# Side-chain changes in a minibinder against a YdhG-like domain

The starting design is an 83-residue helical minibinder that lays its second helix across the strands and loops of a bacterial YdhG-like domain-containing protein. All structures and effects on binding described here are computed, not measured.

Target sequence: MASNPPTTIAEYIQAAPAEGQPHLRRVHAILKSVAPQAREAIKWGTPFFVEPRFLFAFSAHKAHLSFVPIAGAFESFRKELEKHKTTKGTLRIPYDDPMPEELIRKIAEHCLRTVSARKSDAFW

Starting design: SEKEDEGEPPDDLLFQVKAALASLMVFIALGLYNEKNRKGVKAIYDKIRSSFKRVKRKYPDKFPKVYAQMEKDFKETKAKLNQ

Predicted starting complex, target first:
């Protein structure tokens, strides 16, 4: 094979647009600090965090990164999210905008607490 | 400001499906799929599959390699749910 797709999040970030790499390295560091035991994986060209269930993912795009937490996580953060570009379950952060580090950290911590408190085989 | 109907970019729509499918695949791999939740989990699969089909129908040429990868995983997941 002439090339290898990234298999680690660090490799994924290195292959991303150069202008986005500072934001992407910062989001990776924040998520790792919140969930240091989570397994990291690349699937369908996308970084994922699981511990042991899905926690959150992010992706690199031409001019922004996208962040996806567990379903329903944004409902606790609606006021803070009003200042940001969102779709139903995706937070967009342009590379030219300041990184909303505390907001991402709070959402990620919420995901970890929610998943860790799940004591049944209910899916959500 | 954004409009959900006009402002739903194709990559965000697909990203939601990726997250949902990953969640389901991990759930099954952890052995949490069982007789008690079979109908509910199959309904979740059907919803995720329908969302995927909707993204493909709207944006058939945007993500062909990712679509192919996800089709394989949908097929494998369906097989596991029908055991």
């Amino acid at each position: 094979m002439a090339s290898n797709p990234p298999t680690t999040i660090a490799e994924y970030i290195q292959a991303a647009p150069a202008e986005g790499q500072p934001h992407l390295r910062r989001v990776h560091a924040i998520l790792k600090s919140v969930a240091p035991q989570a397994r990291e994986a690349i699937k369908w060209g996308t970084p994922f965090f699981v511990e042991p269930r899905f926690l959150f993912a992010f992706s690199a795009h031409k001019a922004h990164l996208s962040f996806v937490p567990i379903a329903g996580a944004f409902e606790s953060f609606r006021k803070e999210l009003e200042k940001h570009k969102t779709t139903k379950g995706t937070l967009r952060i342009p590379y030219d905008d300041p990184m909303p580090e505390e907001l991402i950290r709070k959402i990620a911590e919420h995901c970890l607490r929610t998943v860790s408190a799940r004591k049944s085989d209910a899916f959500w | 400001s954004e409009k959900e109907d006009e402002g739903e970019p194709p990559d965000d729509l697909l990203f939601q499906v990726k997250a949902a499918l990953a969640s389901l695949m991990v759930f099954i791999a952890l052995g949490l799929y069982n007789e008690k939740n079979r109908k509910g989990v199959k309904a979740i699969y059907d919803k995720i599959r329908s969302s995927f089909k909707r993204v493909k129908r709207k944006y058939p040429d945007k993500f062909p390699k990712v679509y192919a990868q996800m089709e394989k995983d949908f097929k494998e997941t369906k097989a596991k749910l029908n055991q």

At one end of helix 2, binder D11, D12 and Q16 meet polar target residues, including H61, S66, T90 and R92, while binder F15 lies on the strands. The middle of the helix joins helix 4 around target W44, and the far end joins helix 3 against the target loop from D121 to W124. Each step makes one change to the running best and is compared with it.

## Step 1: A22M

Binder A22, midway along helix 2, touches target W44 and F48. Methionine is predicted to strengthen binding greatly, and the change is carried forward. M22 keeps both contacts and also reaches target K43 and F54, while binder D12 gains a hydrogen bond to target T87. The longer nonpolar side chain probably fills space among the aromatic rings that alanine leaves empty.

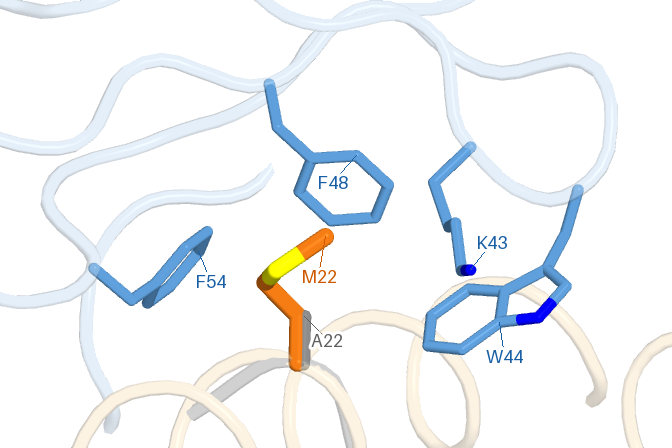
A22M beside target K43, W44, F48 and F54, with the old side chain gray, the new one orange and target residues blue. The close-ups each come from a single predicted structure, whose polar contacts are dashed; the text counts only contacts that most of the models share.

## Step 2: Q16R

On helix 2, binder Q16 hydrogen-bonds to target T90 and the backbone of K88 and G89. Arginine comes out far behind in the prediction. The variant cannot be placed reliably on the target, perhaps because a long, positive side chain fits poorly against this lysine-bearing loop.

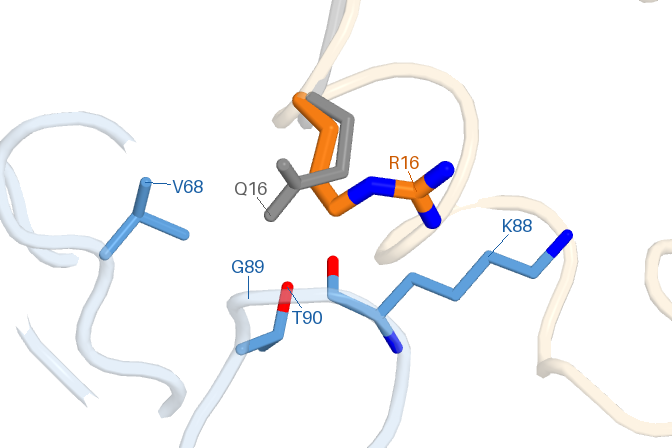
Q16R laid onto the earlier pose, with target V68, K88, G89 and T90.

## Step 3: K18L

Binder K18, also on helix 2, lies against target W44 and hydrogen-bonds to its backbone and to T46. Leucine is predicted to weaken binding sharply. The binder adopts a different pose, in which L18 has no consistent target contact. Leucine's side chain cannot donate hydrogen bonds, so the lysine's bonds may be what holds the helix in register.

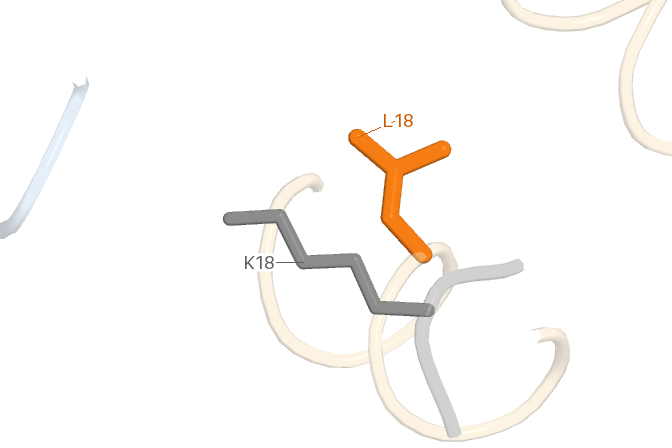
K18L with the old binder laid onto the new pose, where no target residue is close enough to draw.

## Step 4: S23L

Binder S23 only grazes target F54 and F123 from helix 2. With leucine here, the design falls far behind in the prediction. No dependable pose emerges; one plausible reason is that the gap between these rings is too narrow for leucine.

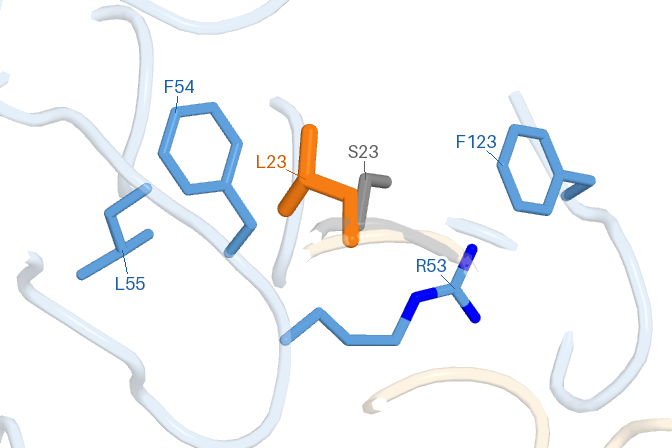
S23L laid onto the earlier pose, with target R53, F54, L55 and F123.

## Step 5: F27Y

Toward the far end of helix 2, binder F27 rests against target R53, D121 and F123. Tyrosine leaves predicted binding about the same and is not kept. Its ring makes the same contacts, and it adds a hydrogen bond to the D121 backbone. Losses elsewhere may offset this, as binder D12 loses its bond to target T87 and binder Q16 parts from target G89.

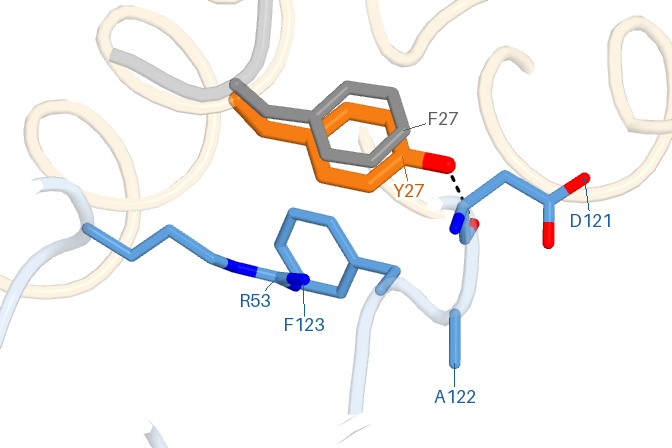
F27Y with target R53, D121, A122 and F123.

## Step 6: A19I

Binder A19, on helix 2, touches target F54. Isoleucine comes out level in the prediction, so alanine stays. I19 additionally reaches target F48 and V68, which suggests room for a larger group, but the contacts do not explain the lack of benefit.

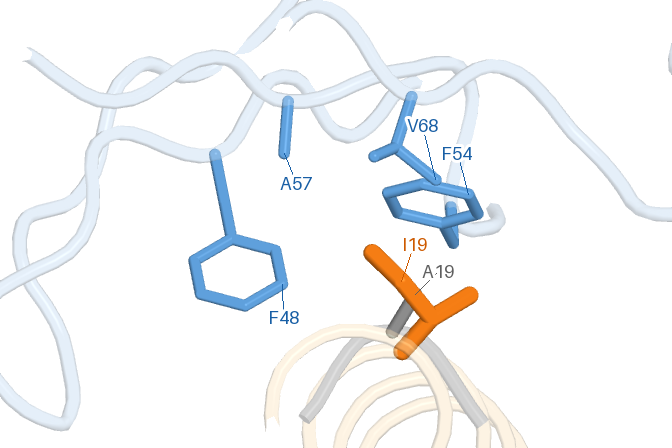
A19I with target F48, F54, A57 and V68.

## Step 7: F27V

Valine replaces the binder F27 ring that lies against target R53, D121 and F123. The change is predicted to weaken binding and is dropped. V27 touches target F123 and W124 but not R53 or D121, and nearby packing shifts, with binder L32 and V41 meeting F123 in place of I44. Since tyrosine is tolerated, an aromatic ring seems useful for spanning the two target loops.

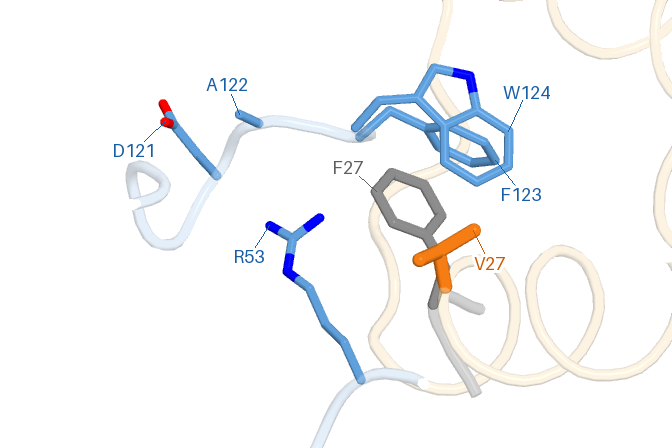
F27V with target R53, D121, A122, F123 and W124.

## Step 8: D11Y

Early in helix 2, binder D11 touches and hydrogen-bonds to target H61. The prediction puts tyrosine far behind. The complex has no well-defined pose, possibly because the large ring crowds the target around H61.

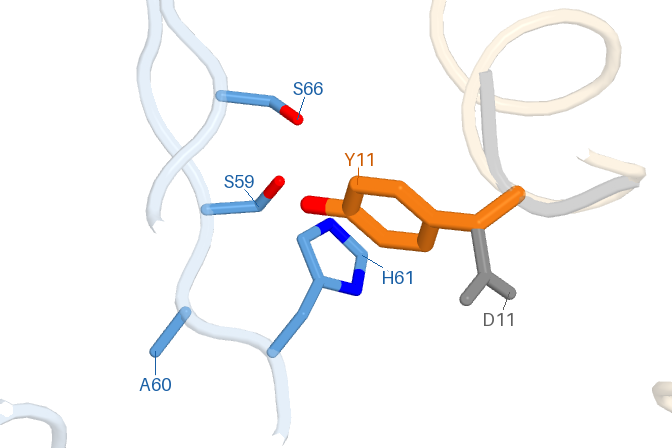
D11Y laid onto the earlier pose, with target S59, A60, H61 and S66.

## Step 9: I44L

Binder I44 contacts target F123 from helix 3. Predicted binding is essentially unchanged with leucine, and the running best stands. L44 meets the same ring, as might be expected of an equally sized hydrophobic residue.

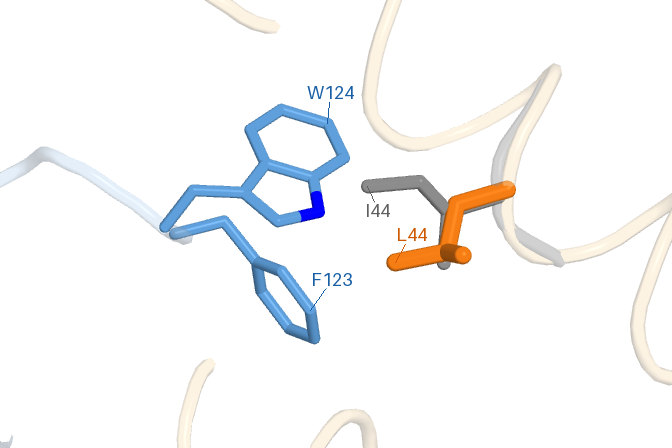
Binder I44L with target F123 and W124.

## Step 10: F15L

From helix 2, binder F15 covers target T46, A57, F58, S59, S66 and V68. Leucine comes out ahead in the prediction and joins M22 in the running best. L15 touches only S59, S66 and V68. Binder Q16 takes over from D12 in bonding to target T87 and loses its bond to G89, while binder F27 gains target A122. The smaller hydrophobic group may let the helix settle more comfortably, though the contacts alone do not establish this.

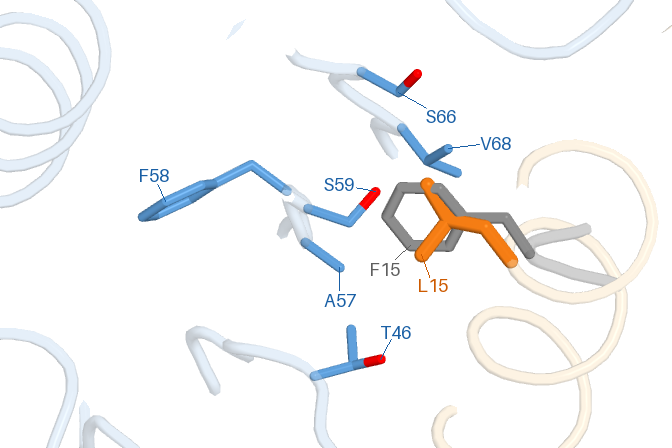
F15L with target T46, A57, F58, S59, S66 and V68.

## Step 11: D11N

Asparagine removes the charge from binder D11, the hydrogen-bond partner of target H61. The prediction shows little difference, and aspartate remains. N11 touches H61 without the bond, and binder loop residues E8 and P9 lose their contacts with target T87 and R92. Neither the charge nor the H61 bond appears essential.

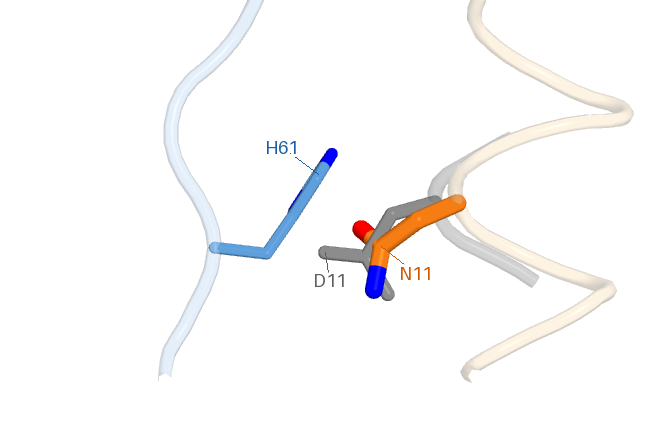
D11N with target H61.

## Step 12: M22F

Binder M22 sits among target K43, W44, F48 and F54. Phenylalanine ties with it in the prediction and is not adopted. F22 exchanges F54 for target V50, while binder V26 loses V50 and binder V66 loses W44. Either large hydrophobic side chain apparently fills this site adequately.

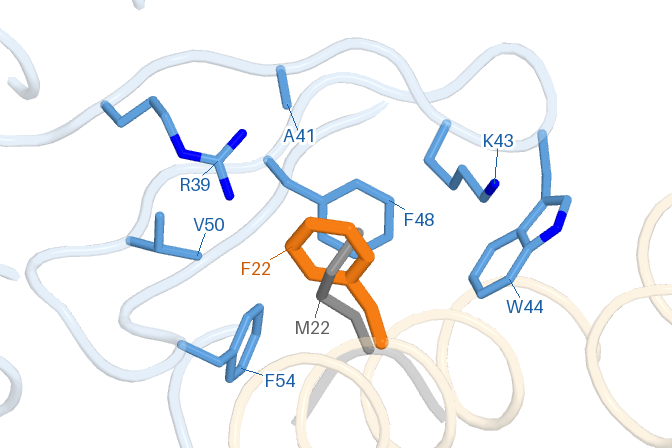
M22F with target residues including K43, W44, F48, V50 and F54.

## Step 13: L15Q

Binder L15 lies over target S59, S66 and V68. Glutamine is predicted to weaken binding severely, and no reliable pose is found. Both leucine and phenylalanine support docking, so the likely cost is burying a polar amide without suitable partners.

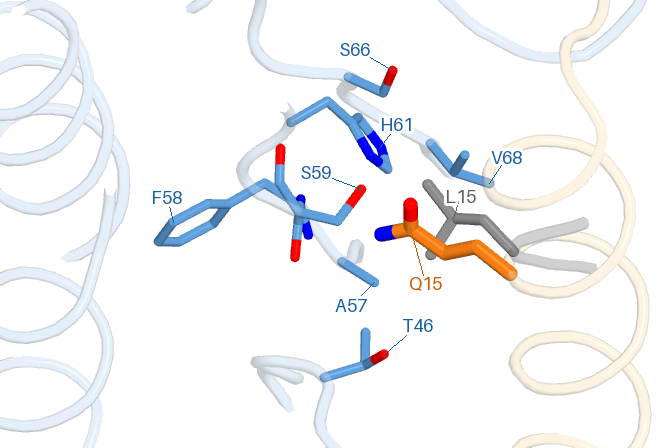
L15Q laid onto the earlier pose, with target residues including T46, S59, S66 and V68.

## Step 14: Q16S

In the running best, binder Q16 hydrogen-bonds to target T87 and T90 and touches G89. Serine has little effect on predicted binding, so glutamine is retained. S16 bonds to the backbone of target K88; binder A19 gains target V68, and binder E8 loses its bond to T87. A small, neutral polar group evidently suits this loop better than arginine does.

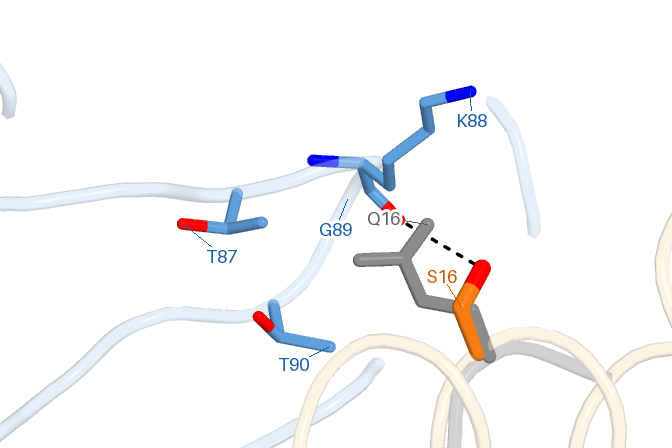
Q16S with target T87, K88, G89 and T90.

## Step 15: S23T

Binder S23 now rests against target F54. The threonine variant finishes about even in the prediction and is set aside. T23 contacts target F123 instead, and binder E8 loses its bond to target T87. The site seems to have room for an extra methyl group, though not for leucine.

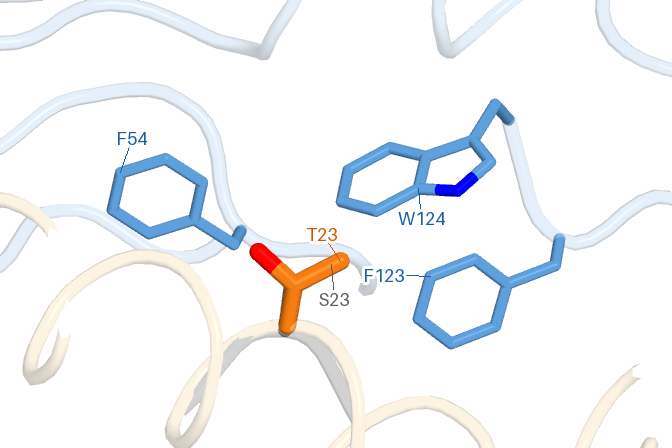
S23T with target F54, F123 and W124.

## Step 16: V66E

Binder V66, on helix 4, helps surround target W44. Glutamate leaves predicted binding much as it was, and valine stays. E66 only brushes W44, and binder P9 loses contact with target R92. Tolerance of a charge suggests that this position is peripheral.

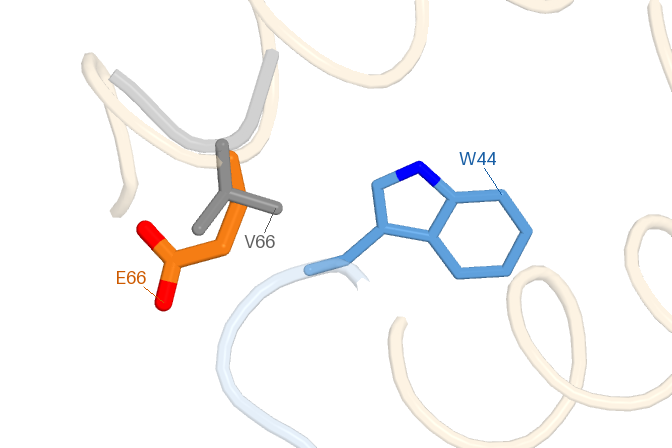
Binder V66E with target W44.

## Step 17: D11H

Histidine takes the place of binder D11 and its hydrogen bond to target H61. The two designs are comparable in the prediction, so the running best holds. Like asparagine, H11 touches H61 without bonding to it. A small ring appears to fit where the larger tyrosine does not.

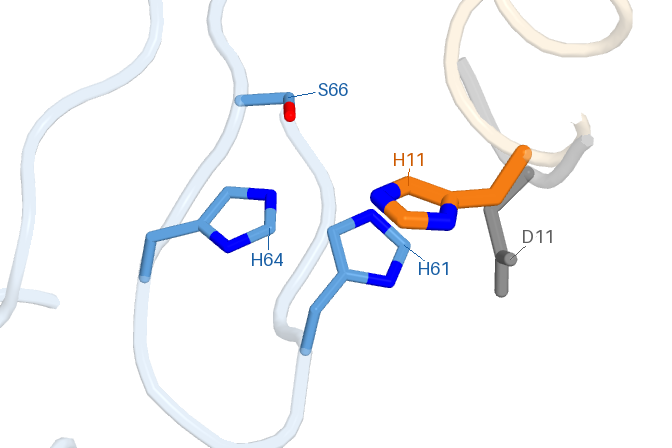
D11H with target H61, H64 and S66.

## Step 18: K18I

Isoleucine replaces binder K18, which bonds to target T46 and the W44 backbone. This variant comes out far behind in the prediction, with no trustworthy pose. Together with leucine, it suggests that hydrophobic bulk cannot substitute for lysine's reach and amino group.

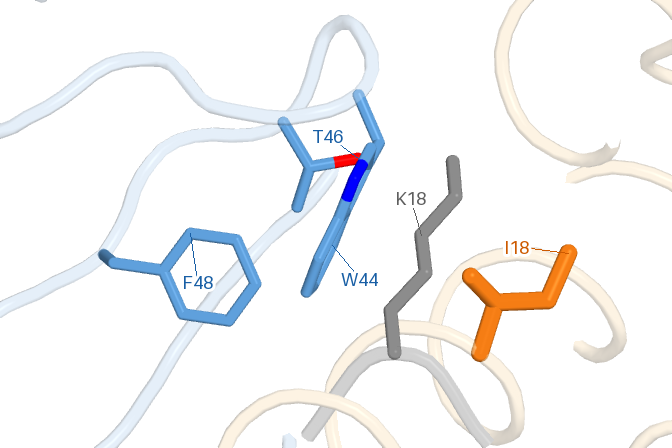
K18I laid onto the earlier pose, with target W44, T46 and F48.

## The design with A22M and F15L

The best design overall carries A22M and F15L. It comes out far ahead of the start in the prediction, and its interface is modelled with confidence.

Final design: SEKEDEGEPPDDLLLQVKAALMSLMVFIALGLYNEKNRKGVKAIYDKIRSSFKRVKRKYPDKFPKVYAQMEKDFKETKAKLNQ

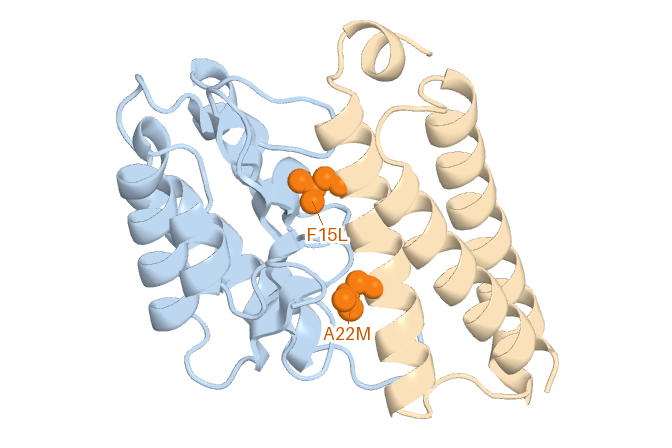
The final complex, with the target pale blue, the binder pale orange and the changed side chains L15 and M22 as orange spheres.

## What this target wants from a binder

The predictions favor an interface carried by helix 2. Binder position 22 does best with a large hydrophobic residue, methionine or phenylalanine, against target W44 and F48. Position 15 favors a nonpolar residue over the strands, with leucine ahead of phenylalanine. Position 18 favors lysine, bonded to target W44 and T46, and position 27 an aromatic ring between target R53 and F123. Binder D12 forms a salt bridge with target R92, and binder L21, M25, M70 and D73 surround target W44, but no step tests their importance.

Other binder positions allow alternatives without predicted gain: asparagine or histidine at 11, serine at 16, isoleucine at 19, threonine at 23, leucine at 44 and glutamate at 66. The predictions disfavor tyrosine at 11, glutamine at 15, arginine at 16, leucine or isoleucine at 18, leucine at 23 and valine at 27. Matching size and polarity to each site appears to matter more than adding contacts.